Scientist: We have a 70-residue minibinder and a bacterial protein containing an L,D-transpeptidase catalytic domain.

Target: MLTPFKADRVVVLKGERRLVLMRGDRVLKVYRVALGRYPEGHKSRQGDAKTPEGSYTIDYRIDSDRSKFYRALHISYPNERDRARAAQLGVDPGGEIMIHGLPTNWSAKDVGHPKLDWTQGCIALTNREMDEIWQMVSDGTRIEIHP

Starting binder: MTQEEKIEELMREVVESIESSDGEDRRWELDEMLDLVEAMYFNLERNGRASERLKKLFRDFREFFERRLR

How does the binder sit?

Colleague: All the structures and binding effects here are inferred by computation, not observed. The binder's second helix lies across the site. Its Trp28 and Glu32 sit by target Phe69 and His100, and its Leu36 and Ala39 rest on target Trp118. The first helix reaches target Lys68, Trp106 and Asp110.

Scientist: Take K6R/E24G. Lys6, in the first helix, lies against target Trp106 and forms a salt bridge with target Asp110. Glu24, in a loop, has no lasting contact. Does this weaken the interaction?

Colleague: No, it is predicted to tighten, and this becomes the working design. Arg6 keeps both contacts and hydrogen-bonds to the backbone of target Asn105, while Gly24 stays clear. Arginine's reach may help, but so may glycine's flexibility.

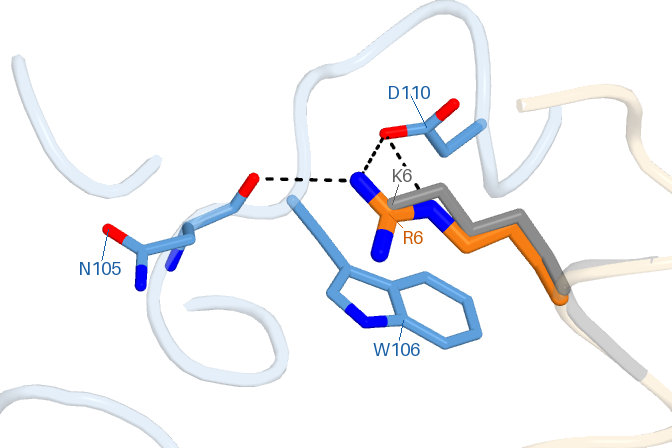
K6R beside target Asn105, Trp106 and Asp110, with the old side chain gray, the new one orange and the target blue. Throughout, dashed lines are the polar contacts of just the one model drawn; some don't hold up in repeat predictions, and the text doesn't count them.

Scientist: Ala39 nestles against target Leu116 and Trp118. How does A39Y affect the favourability of binding?

Colleague: It falls sharply in the prediction. Tyr39 keeps those neighbours and hydrogen-bonds to the backbone of target Gly112, but binder Asn43 loses target Leu116. The ring probably crowds the helix.

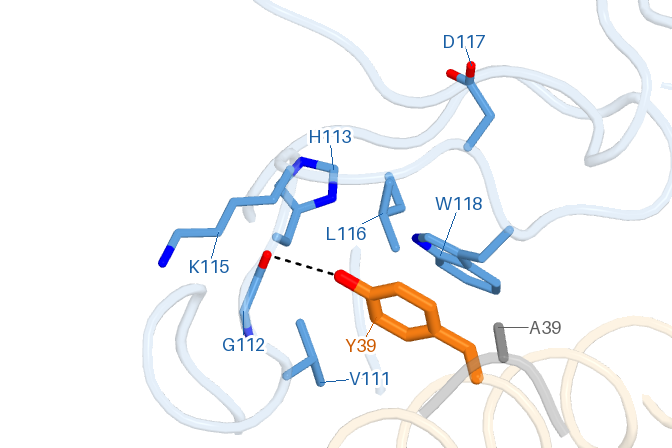
A39Y near target Gly112, Leu116 and Trp118.

Scientist: Glu38, on the second helix, forms a salt bridge with target Arg37. What consequence does E38Q have?

Colleague: Essentially none is predicted, so Glu38 stays. Neutral glutamine gives up the bridge, which apparently contributes little.

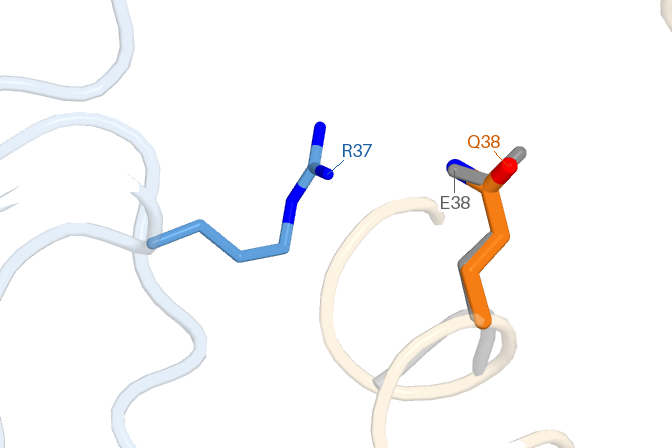
E38Q beside target Arg37.

Scientist: Arg6 touches target Asn105, Trp106 and Asp110, and Leu10 leans on that same tryptophan. Does R6K/L10Y weaken the interaction?

Colleague: Yes, in the model it does. Lys6 holds only target Asp110. Tyr10 reaches target Pro103 as well as Trp106, but binder Met40 loses that tryptophan. Either substitution could be unsettling the patch.

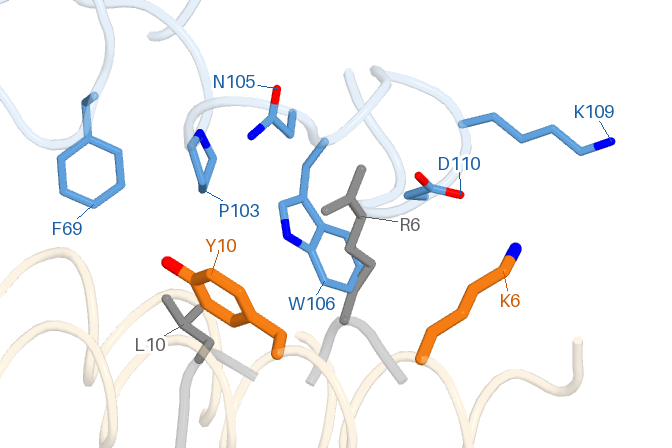
R6K/L10Y near target Pro103, Trp106 and Asp110.

Scientist: Glu29 rests on target Lys68 and Phe69. Glu32 hydrogen-bonds to target His100 and the backbone of target Gln120. How is favourability affected by E29K/E32Q?

Colleague: It is computed to drop steeply, and the binder has no reliable placement. Lys29 might repel target Lys68, and Gln32 might be a poorer partner for the histidine, but the two effects can't be separated.

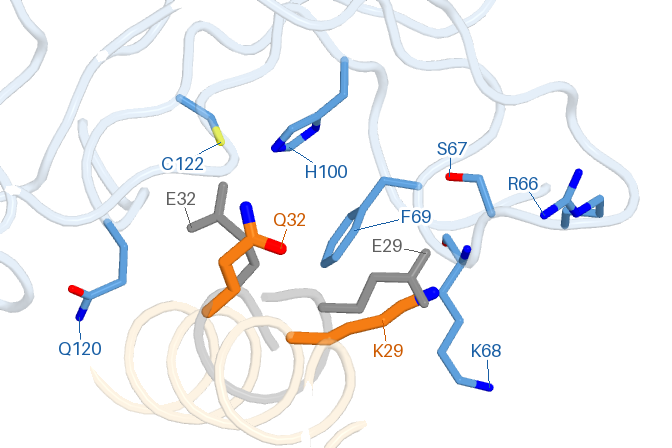
E29K/E32Q laid onto the earlier design's pose, near target Lys68, Phe69, His100 and Gln120.

Scientist: Asp35, midway along the second helix, forms a salt bridge with target Arg37 and a hydrogen bond with target Gln120. What does D35S do?

Colleague: Predicted binding becomes stronger, and D35S joins the working design. Ser35 hydrogen-bonds to the backbone of target Trp118 and Thr119. A small hydroxyl seems to suit this loop better than a carboxylate, which is costly to strip of water.

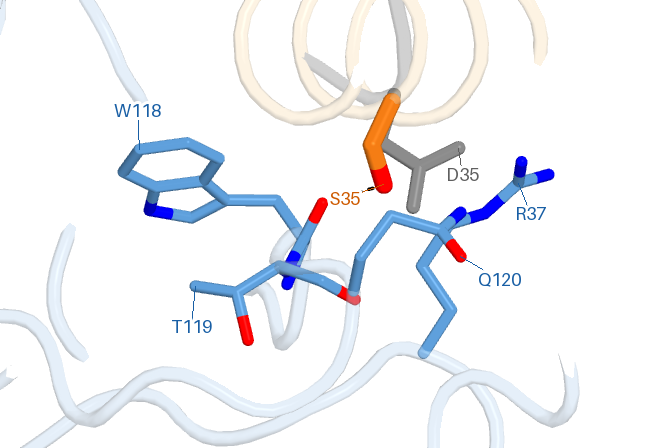
D35S among target Arg37, Trp118, Thr119 and Gln120.

Scientist: Back to Ala39, against target Leu116 and Trp118. Does A39P weaken the interaction?

Colleague: Yes, the predicted loss is large. Pro39 touches only the tryptophan, and proline, lacking a backbone NH, probably distorts the helix. Together with the tyrosine result, this suggests a need for something small and helix-friendly.

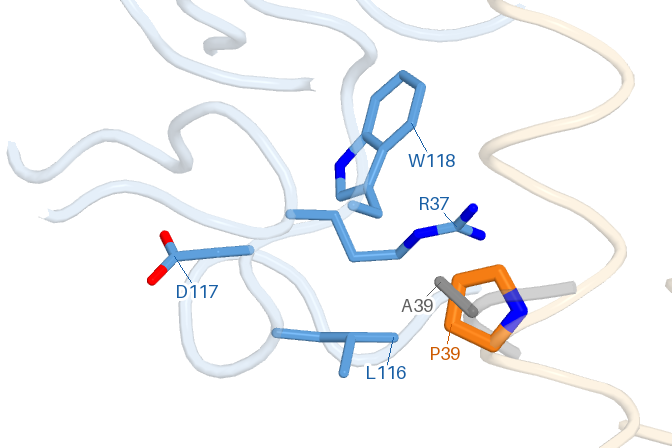
A39P near target Leu116 and Trp118.

Scientist: Glu38 still pairs with target Arg37, while Glu45, further along the helix, has no stable partner. How does E38Q/E45V affect favourability?

Colleague: It is computed to stay about level, so neither is kept. Gln38 only grazes the arginine, which now hydrogen-bonds to binder Ser35, and Val45 stays clear. Again the bridge looks dispensable.

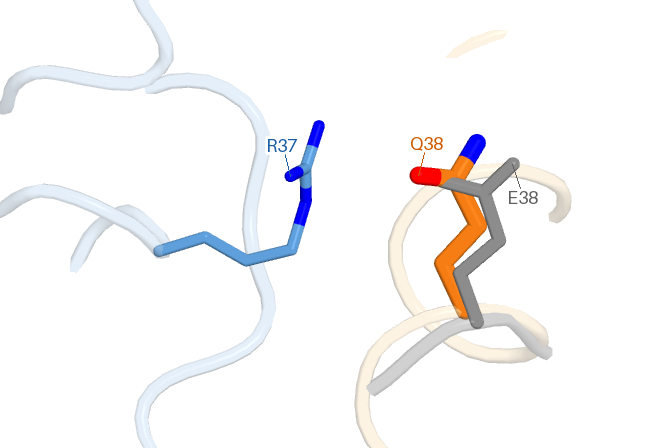
E38Q beside target Arg37.

Scientist: Lys56, in the third helix, makes no regular contact with the target. What follows from K56R?

Colleague: Modelled binding is practically unchanged. Arg56 keeps the charge and is also off the interface, so the working design stands.

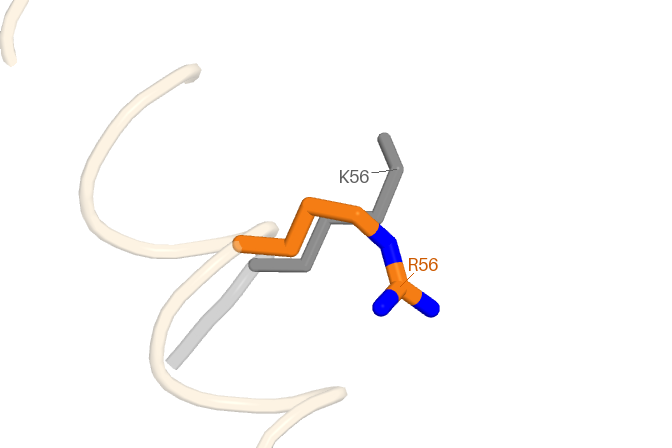
K56R, with no target residue close enough to draw.

Scientist: Glu32 sits against target Phe69, Thr119 and Cys122, bonding to target His100 and the Gln120 backbone. Does E32L weaken the interaction?

Colleague: Yes, it is expected to. Leu32 fits against target Phe69, His100, Trp118 and Thr119 but can make neither hydrogen bond. Nonpolar contact apparently doesn't replace them.

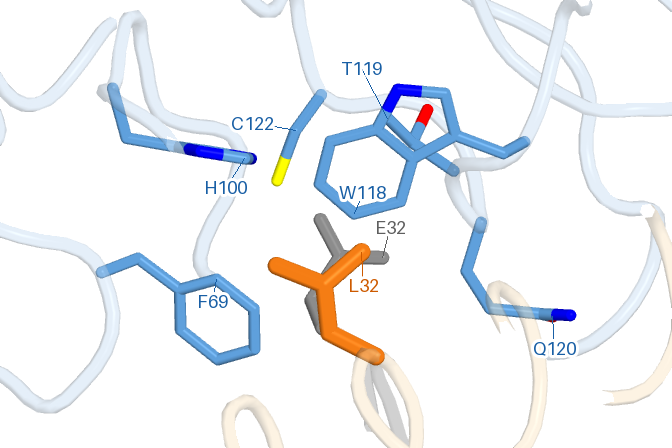
E32L among target Phe69, His100, Trp118 and Gln120.

Scientist: Arg26, in a binder loop, sits near the like charge of target Lys68, and Val37, in the second helix, has no firm contact. How is favourability affected by R26K/V37I?

Colleague: The prediction hardly moves, and neither is adopted. Lys26 hydrogen-bonds to the backbone of target Arg66, while Ile37 stays off the target. A bond from a flexible loop may be worth little.

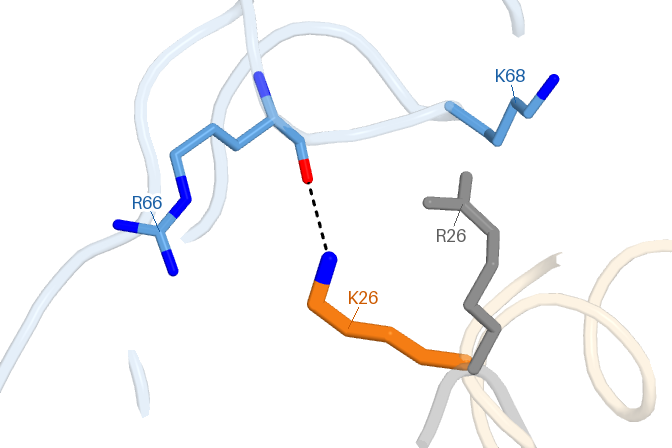
R26K near target Arg66 and Lys68.

Scientist: Met1 just brushes target Asp110, and the loop residue Asp25 has no persistent contact in the working design. What consequence does M1K/D25V have?

Colleague: No appreciable one is predicted, so both are left behind. Lys1 still only skims the aspartate, and Val25 leans on target Lys68. Both positions seem peripheral.

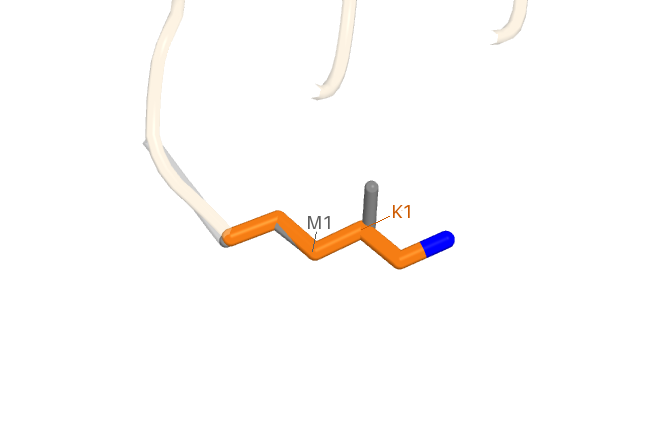
M1K, with no target residue near enough to show.

Scientist: Leu36, in the second helix, lies on target Pro103 and Trp118. Does L36S weaken the interaction?

Colleague: Yes, greatly, according to the model. Ser36 touches target Trp106 and Trp118 but loses the proline, and binder Gln3 and Arg6 lose contacts too. Serine is probably too small and polar to fill this hydrophobic patch.

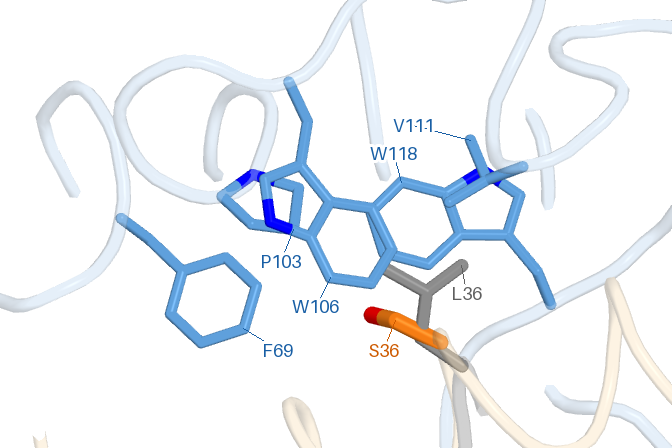
L36S among target Pro103, Trp106 and Trp118.

Scientist: Met33, in the same helix, rests on target Lys68 and Phe69, and Glu38 pairs with target Arg37. What happens to favourability with M33Q/E38D?

Colleague: It is predicted to be much the same, so the working design stays. Gln33 retains the phenylalanine and Asp38 the salt bridge, which may be enough.

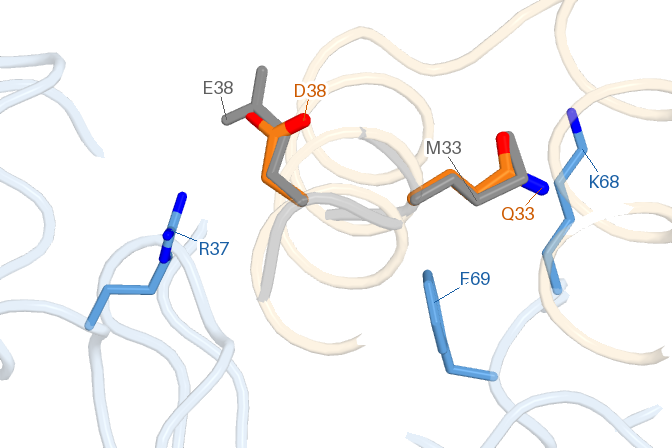
M33Q/E38D near target Arg37, Lys68 and Phe69.

Scientist: Glu13, in the first helix, forms a salt bridge with target Lys68, and Arg26 is near that lysine. What does E13L/R26H do to binding?

Colleague: Very little in the prediction, and it isn't carried forward. Neither new residue holds a contact. Losing an attraction and a repulsion might cancel out, or both might be minor.

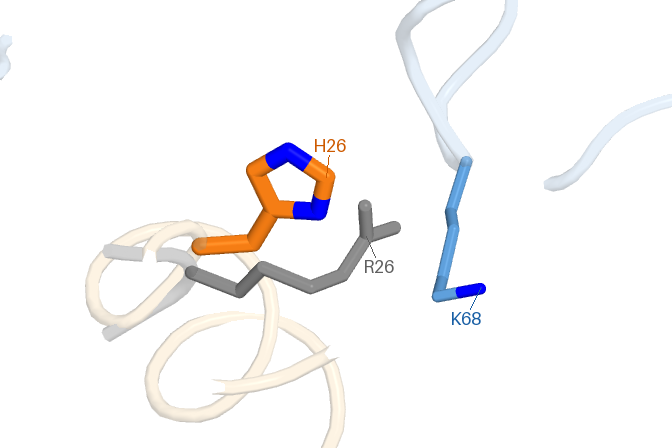
R26H near target Lys68.

Scientist: With Glu13 bridging to target Lys68, and Glu32 bonded to target His100 and Gln120, does E13F/E32W weaken the interaction?

Colleague: Yes, computed binding is weaker. Phe13 lies against the lysine. Trp32 meets target Phe69, Met98, His100 and Cys122 without the hydrogen bonds, and binder Trp28 and Glu29 lose the phenylalanine. That echoes E32L, though Phe13 may contribute.

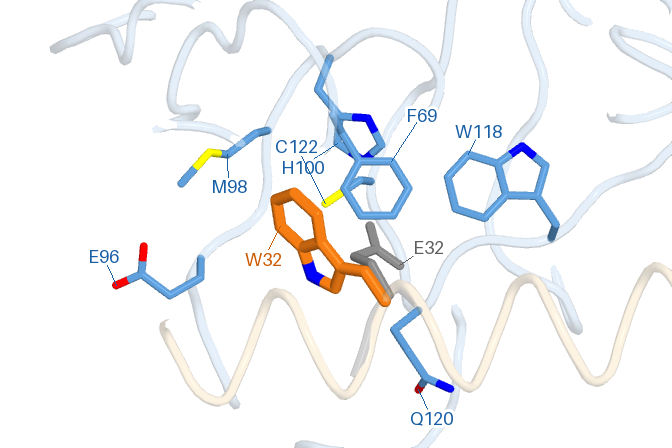
E32W among target Phe69, Met98, His100 and Cys122.

Scientist: Gln3, in the first helix, hydrogen-bonds to the backbone of target Lys109 and Asp110, and Met33 touches target Lys68 and Phe69. How is favourability affected by Q3N/M33W?

Colleague: It goes down in the model. The shorter Asn3 loses those bonds. Trp33 extends to target Pro103, while binder Met40 loses target Trp106. Lost reach or added bulk could be responsible.

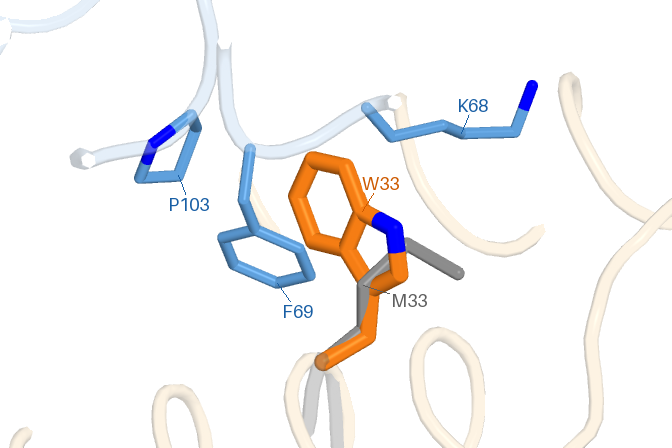
M33W near target Lys68, Phe69 and Pro103.

Scientist: Which design is best overall?

Colleague: The one carrying K6R/E24G/D35S. It is predicted to bind far better than the start, and its interface is modelled with confidence.

Final binder: MTQEERIEELMREVVESIESSDGGDRRWELDEMLSLVEAMYFNLERNGRASERLKKLFRDFREFFERRLR

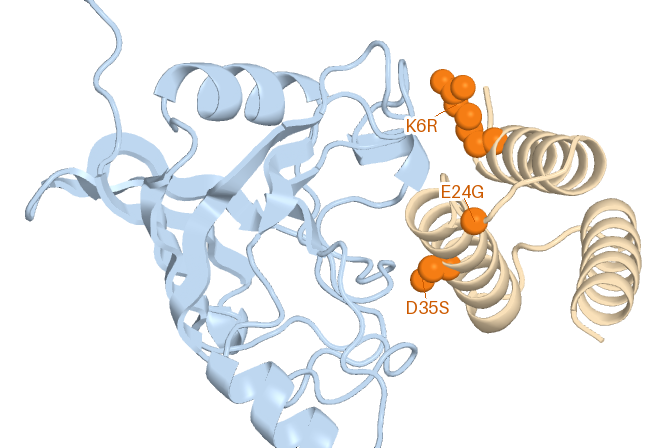
The final complex, with the target pale blue, the binder pale orange and side chains that differ from the start as orange spheres.

Scientist: So what does this target want from a binder?

Colleague: The predictions favour a second helix that mixes polar and hydrophobic contacts. They prefer glutamate at binder position 32 for target His100 and the Gln120 backbone, and serine at 35 for the backbone of target Trp118 and Thr119. They also favour a hydrophobic leucine at 36 and a small alanine at 39, both against target Trp118.

With less certainty, they support keeping binder Gln3, Arg6 and Leu10 by the target's Trp106 to Asp110 stretch, and Glu29 by target Lys68, since these changed only in pairs. Binder Trp28 is well packed but untested, and the salt bridge from Glu38 looks optional. The predictions argue against nonpolar replacements at 32, a small polar residue at 36, and a bulky ring or proline at 39.